Designing a minibinder against a Lactobacillus antitoxin

The surface this binder covers is made of helices and adjoining loops, where tyrosines and leucines lie among polar and charged side chains. It belongs to the antitoxin subunit of a Lactobacillus toxin-antitoxin system, or possibly one domain of it.

The target's sequence is: MTESIKTPTVAETINDEYLQPLGLSTTDLAQAIHVPAARIKDILHGSQEITADISLRLAKFFGVSDAYFLNLQSDIDLRDAKKHLSRDLSAIKPFTEVQAKNKESLN

The starting binder, 91 residues long, is: SEFERALNLVVKGKFTEIKLDLEQRRELRKKIIEVLKAEGVPEAEAKKIAALAIMRAFGKIENGYHVAKVEKGDAPESLEELAKLLIKQLQ

Predicted structure:
């Protein structure tokens, strides 16, 4: 069975692509970026989102752009939301389409 | 090429931009590990090197894509060439 359509969470991505390959525990990461370990655990369990503060700390530690982890979270969240909302989104008309139609109904 | 069509290669003056989505980034990570293992690097070290190479080259996300820049003359023609380029850039 293929898993190619499943979107990983941001927590899974951080753990599988950064922490595990680099040999870092959650405690190692928390100490390195000067935040309580409980906060990192909450993020990795998916019970807390990445904030701007955490993104900046992670970016400094890993040597990536300031918003890298915020953008990673947003990209994953957006992709997942698009899967769940595709029908609802198709029913929403762009503002310019609504505005153009209103002008057509005027004499 | 098929590789160029799959990887959003865009020439911007002195450099070529390479844009990867999450799935393509994961495939690149696997390729880097494969290349390193074929050269005799133990898997654990290969995974560490792959993570470092990707963080260095693709440490920016724009509009849902991981973005790297390479010099215009270094544009890779395959996923394997990209993997080897990123490994070399860590030296």
């Amino acid at each position: 069975m293929t898993e190619s359509i499943k979107t990983p969470t941001v927590a899974e991505t951080i753990n599988d692509e950064y922490l595990q390959p680099l040999g870092l525990s959650t405690t190692d990461l928390a100490q390195a970026i000067h935040v309580p370990a409980a906060r990192i655990k909450d993020i990795l369990h998916g019970s807390q989102e990445i904030t701007a503060d955490i993104s900046l700390r992670l970016a400094k530690f890993f040597g990536v752009s300031d918003a890298y982890f915020l953008n990673l979270q947003s990209d994953i969240d957006l992709r997942d939301a698009k899967k769940h909302l595709s029908r609802d989104l198709s029913a929403i008309k762009p503002f310019t389409e609504v505005q153009a139609k209103n002008k057509e109904s005027l004499n | 090429s098929e590789f160029e069509r799959a990887l959003n290669l865009v020439v911007k003056g002195k450099f070529t931009e390479i844009k990867l989505d999450l799935e393509q980034r994961r495939e690149l990570r696997k390729k880097i590990i494969e290349v390193l293992k074929a050269e005799g690097v133990p898997e654990a070290e290969a995974k560490k090197i792959a993570a470092l190479a990707i963080m260095r080259a693709f440490g920016k996300i724009e509009n849902g894509y991981h973005v790297a820049k390479v010099e215009k003359g270094d544009a890779p023609e395959s996923l394997e060439e990209l993997a080897k380029l990123l490994i070399k850039q860590l030296q």

Every structure and outcome here is computed, and none is measured. Each candidate is built from the running best and compared with it.

Is a candidate with F58→V and H66→A expected to keep, gain or lose binding? It is likely to keep it. Binder position 58 only grazes target Y68 with either side chain. On a binder strand, alanine gives up the histidine's hydrogen bond and packing with Y68, which suggests that these contribute little. The starting design remains the running best.

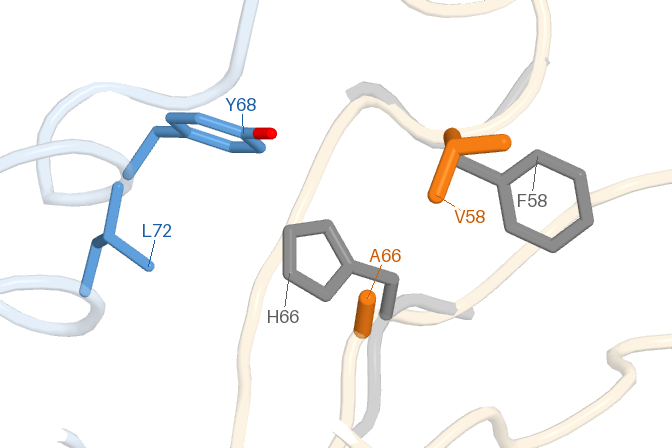
H66→A and F58→V near target Y68 and L72, with old side chains in gray, new ones in orange and target residues in blue. Only one of the repeated predictions is pictured each time, with dashes for its possible hydrogen bonds; the text goes by what most predictions agree on, which may be fewer bonds.

Do R26→K and L52→Y make a better binder? No, the prediction is a worse one, with no reliable placement on the target. Binder R26 lies against target P8 and forms a salt bridge with E17, while binder L52 meets target L22. Lysine may lack arginine's reach, or tyrosine may crowd the leucine; the pair cannot tell us which.

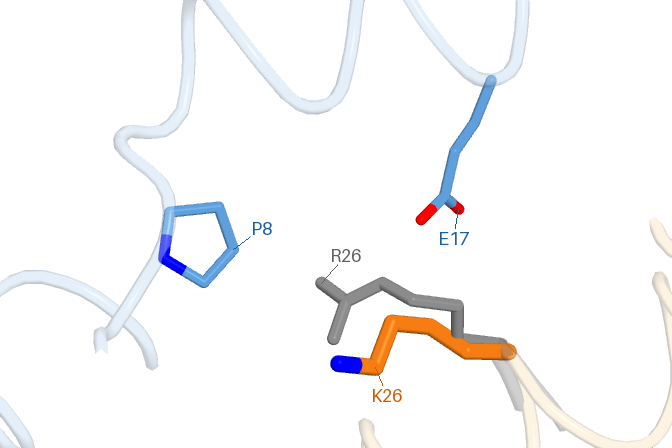
R26→K near target P8 and E17, with the candidate laid onto the earlier design's pose.

What do R25→L and G73→E do to affinity? Predicted affinity increases. This is surprising, because leucine surrenders the arginine's salt bridge with target E17 and its hydrogen bonds to Y18 and Y68. Binder R29, one helical turn along, now pairs with E17 and perhaps compensates. Binder loop position 73 makes no lasting contact before or after. Neither replacement can be credited alone, and both enter the running best.

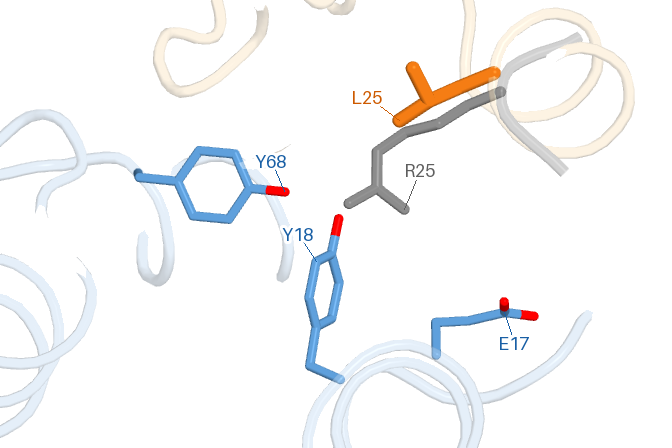
R25→L near target E17, Y18 and Y68.

Should we expect R26→Q with F58→Y to keep, gain or lose binding? It is likely to lose a great deal, and no dependable complex emerges. In the running best, binder R26 rests on target P8 and F58 just reaches target Y68. Glutamine removes a positive charge near target E17 and tyrosine adds a hydroxyl at the interface's edge; either could be responsible.

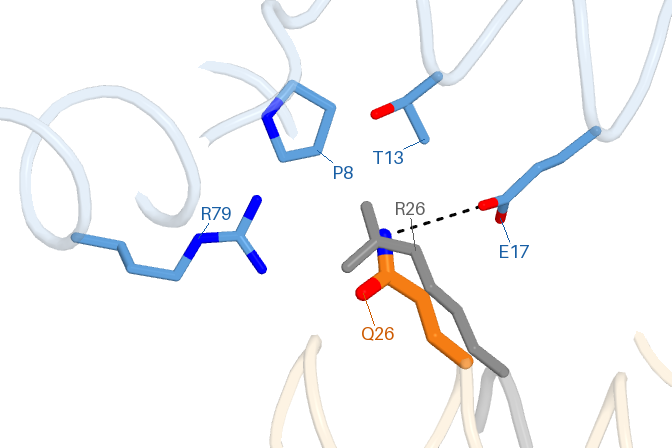
R26→Q near target P8, T13, E17 and R79.

Is the binder better with G59→V and G64→L? No, it is predicted to be far worse, without a trustworthy pose. Both glycines sit in binder loops, G59 hydrogen-bonding through its backbone to target S65 and G64 skimming D75. Glycine allows tight turns that branched side chains resist, so one or both loops may be distorted.

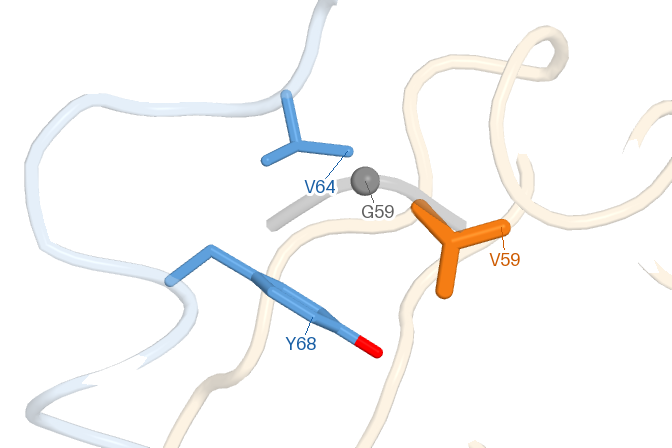
G59→V near target V64 and Y68, with the candidate laid onto the earlier design's pose.

How do F15→H and H66→Y affect affinity? Computed affinity increases. Binder position 15 stays clear of the target. Tyrosine at 66 still lies against target Y68 and trades the hydrogen bond there for bonds to N71 and the backbone of L72, plausibly through its longer reach. Elsewhere, binder K47 gains target P21, and binder M55 shifts from target L22 to V64. Both replacements join the running best.

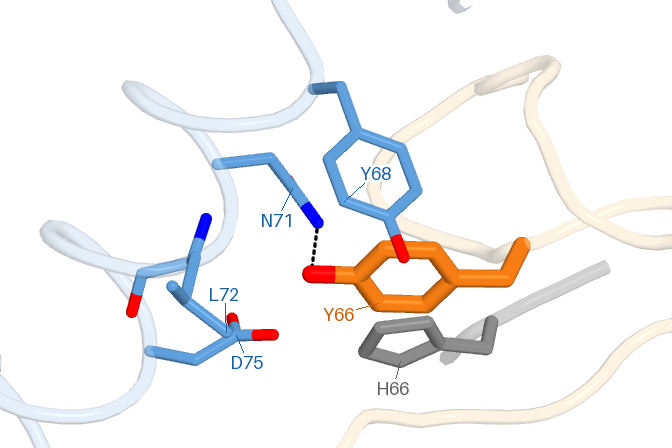
H66→Y near target Y68, N71, L72 and D75.

Would I61→F keep, gain or lose binding? It is likely to lose binding. On its binder strand, isoleucine sits against target Y68 and N71. Phenylalanine also reaches L72 and D75, but binder L22 loses those same residues, and binder R26 loses a hydrogen bond to target T13. The larger ring seems to gain its contacts at the expense of others.

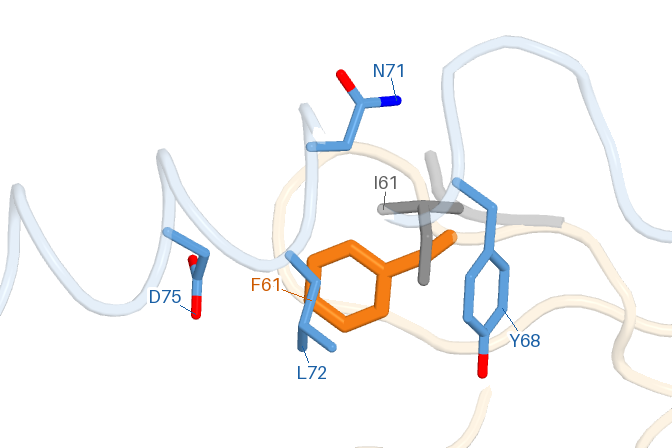
I61→F near target Y68, N71, L72 and D75, with the old binder laid onto the new pose.

Do H15→K and Y66→H improve the binder? No, they are predicted to make it worse. Binder position 15 again makes no lasting contact. Histidine at 66 recovers its hydrogen bond to target Y68 but lacks those to N71 and L72, and binder L22 slips off target L72 and D75. This points toward tyrosine's value, though the lysine may share the blame.

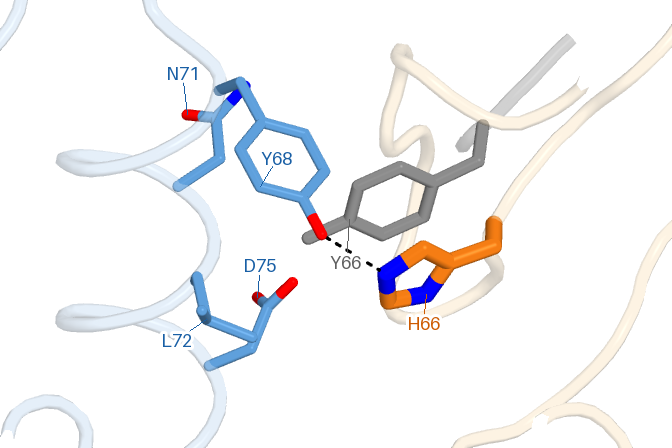
Y66→H near target Y68, N71, L72 and D75.

What is the effect of L36→A on affinity? Modelled affinity increases. Position 36 lies in the same binder helix as R26, but neither leucine nor alanine engages the target, so the contacts do not explain the gain. The replacement is carried into the running best.

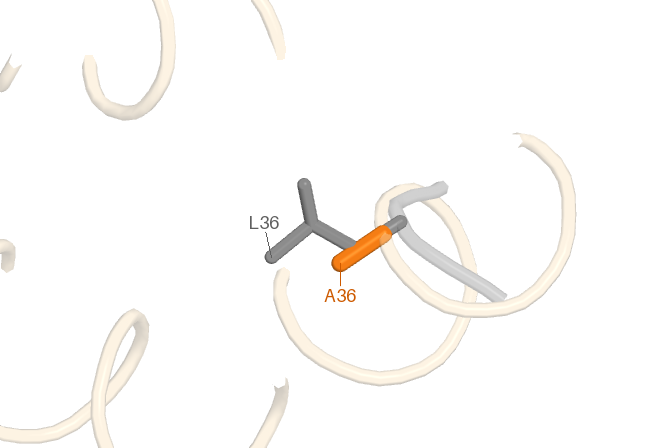
L36→A, with no target residue close enough to be drawn.

Is K48→Y expected to keep, gain or lose binding? A large loss is likely. From a binder helix, lysine only brushes target P21 and L22. Tyrosine presses on that leucine, while binder L52 loses its hold there, R26 leaves target P8, and G59 loses a hydrogen bond to target S65. The ring may wedge the binder out of position.

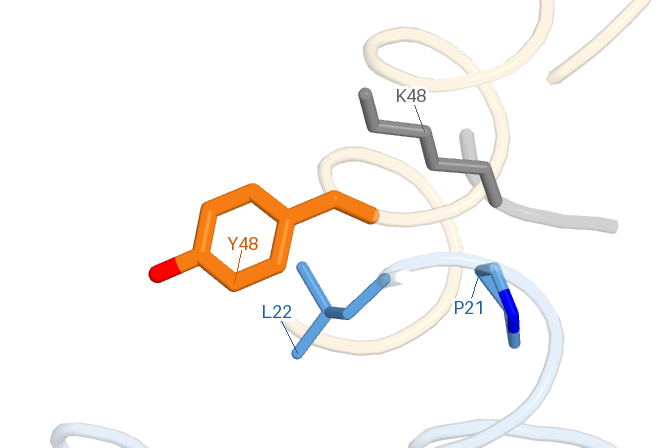
K48→Y near target P21 and L22.

Does Y66→L make a better binder? No, a far worse one by prediction, and it finds no convincing pose. Leucine is hydrophobic, but it has neither a flat ring to lay against target Y68 nor a hydroxyl for N71 and the L72 backbone. Evidently a greasy side chain is not enough here.

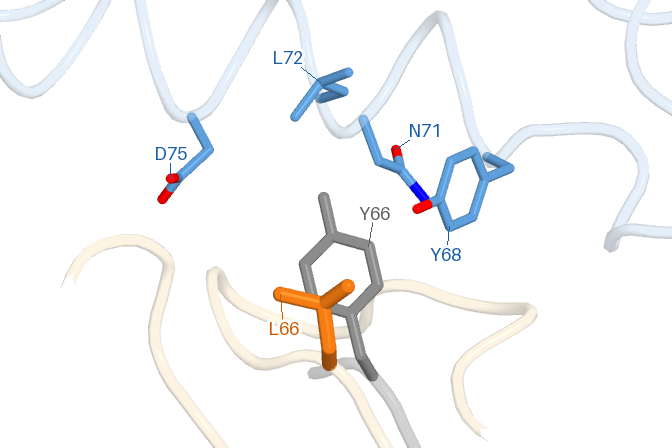
Y66→L near target Y68, N71, L72 and D75.

What does Y66→A do to affinity? Predicted affinity falls steeply. Alanine loses the contacts with target Y68, N71 and L72, and binder G64 loses its backbone hydrogen bond to N71. Binder I61 picks up N71's hydrogen bond and touches L72, apparently without making up the difference. Alanine was tolerated in place of histidine, which suggests that tyrosine supplies something histidine does not.

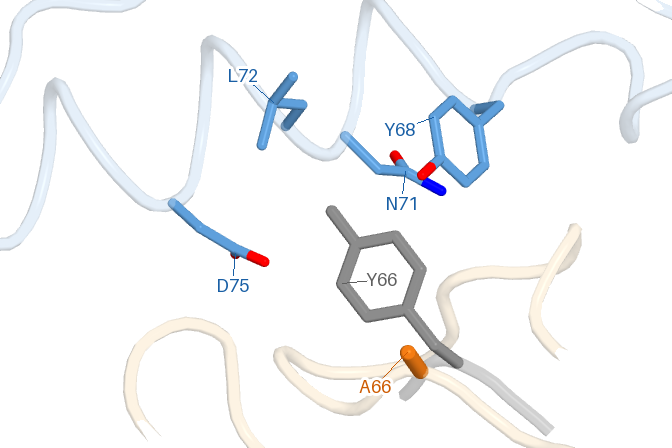
Y66→A near target Y68, N71, L72 and D75.

Will Y66→D keep, gain or lose binding? It is likely to lose much of it. Aspartate can accept hydrogen bonds, but it holds none of tyrosine's partners, probably being too short, and its charge may be unwelcome near target D75. Binder L22 also loses target L72 and D75, and binder I61 loses Y68.

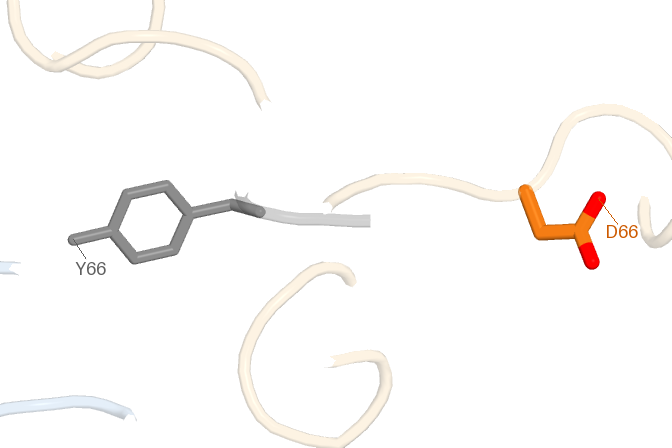
Y66→D, with the old binder laid onto the new pose and no target residue close enough to be drawn.

Is the binder better for R26→W and G59→M? No, it is computed to be far worse. Tryptophan keeps target P8, reaches I76 and R79, and hydrogen-bonds to E17, but forfeits the salt bridge and the bond to T13. Methionine preserves the backbone bonds to target S65, so these do not require glycine. Binder G64 and Y66 both lose their bonds to target N71, a disturbance that either replacement could cause.

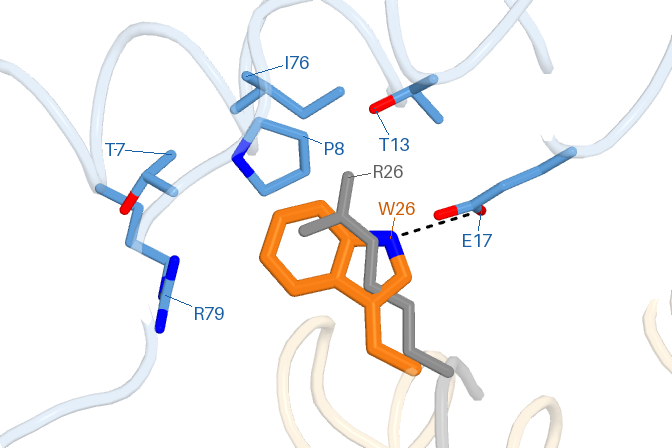
R26→W near target P8, T13, E17, I76 and R79.

How does affinity respond to L25→R with Y66→L? Predicted affinity decreases sharply. Where leucine only skims target Y68, arginine restores the salt bridge with E17 and the hydrogen bond to Y18. Leucine at 66 touches Y68 but cannot bond to N71 or L72. That replacement is very costly alone, and the arginine does not rescue it.

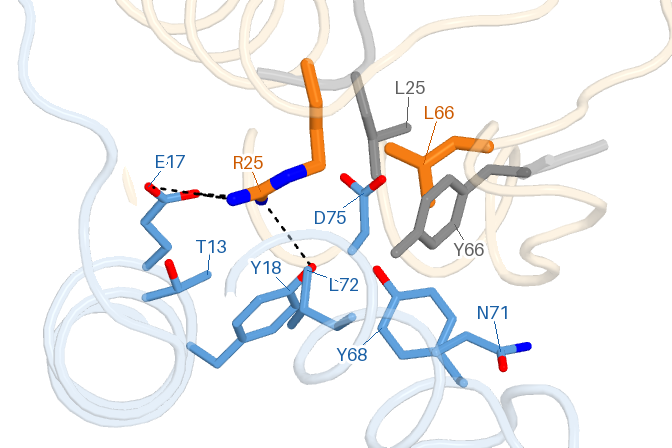
L25→R and Y66→L near target E17, Y18, Y68, N71, L72 and D75.

Should K48→M with G64→N keep, gain or lose binding? A heavy loss is likely. Methionine, like lysine, only glances off target P21 and L22. Asparagine loses the glycine's backbone hydrogen bond to target N71, and binder R26 ends up near the like charge of target R79. The contacts cast suspicion on the loop, but the two replacements are not separated.

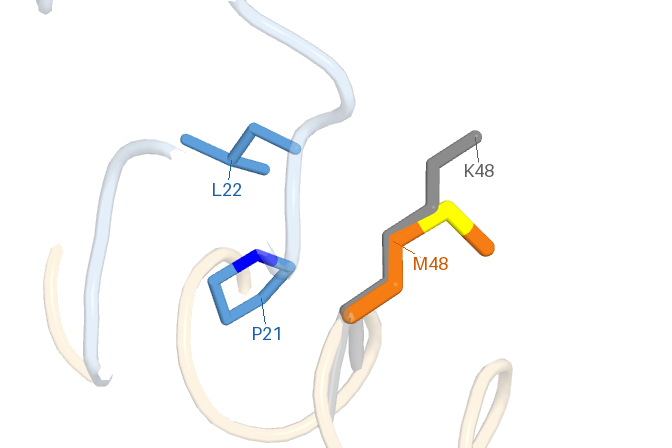
K48→M near target P21 and L22.

Do R26→I and Y66→H give a better binder? No, the model gives a much worse one. Isoleucine keeps target P8 but cannot bond to T13 or E17, and histidine keeps target Y68 but not N71 or L72. Both retain packing while shedding polar bonds, which suggests that packing alone is insufficient.

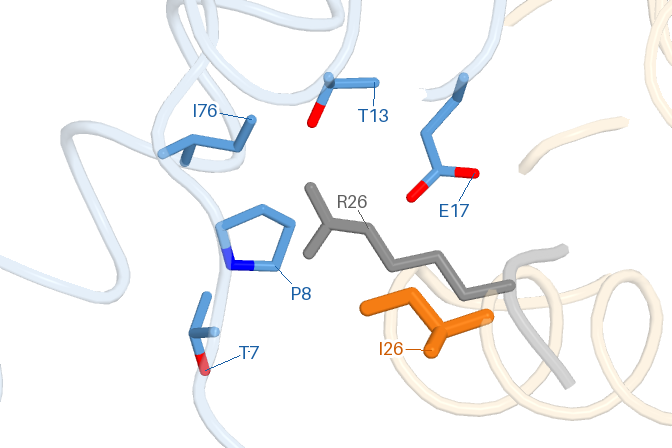
R26→I near target P8, T13 and E17.

What do R26→A and Y66→A do to affinity? Expected affinity drops a long way. Neither alanine holds the target, so the links to its P8, T13 and E17 go along with those of the tyrosine. Since Y66→A alone is already very damaging, we cannot read the arginine's share from this candidate.

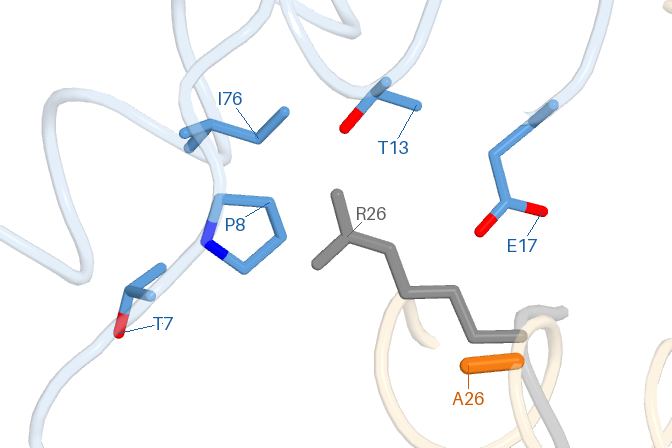
R26→A near target P8, T13 and E17.

The best design overall carries F15→H, R25→L, L36→A, H66→Y and G73→E. It is predicted to bind far better than the start, with a confidently modelled interface.

Its sequence is: SEFERALNLVVKGKHTEIKLDLEQLRELRKKIIEVAKAEGVPEAEAKKIAALAIMRAFGKIENGYYVAKVEKEDAPESLEELAKLLIKQLQ

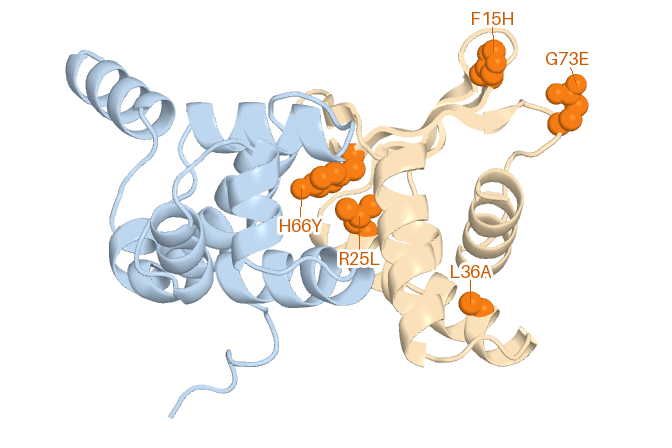
The whole final complex, with the target in pale blue, the binder in pale orange and the side chains that differ from the start as orange spheres.

What, then, does this target want? Most clearly, the predictions favor tyrosine at binder position 66, with a ring against target Y68 and hydrogen bonds to N71 and the L72 backbone. They also favor arginine at binder 26, spanning target P8, T13 and E17, although it is only ever replaced alongside another residue. Next to it, binder R29 rests against E17, and a further arginine at 25 appears dispensable.

The favored design has moderately sized hydrophobic side chains across the rest of the interface. Binder L22 meets target L72, D75 and I76; binder A51 and L52 meet target L22; binder M55 meets target Y18, F62 and V64; and binder I61 meets target Y68 and N71. Binder K47 lies against target P21. The backbones of binder G59 and G64 bond to target S65 and N71 respectively, and keeping both glycines is the cautious choice.

The predictions argue against tyrosine at binder 48, phenylalanine at 61, and small, aliphatic or acidic substitutes for the tyrosine at 66. Above all, they argue against adding bulk that wins a local contact while displacing established ones.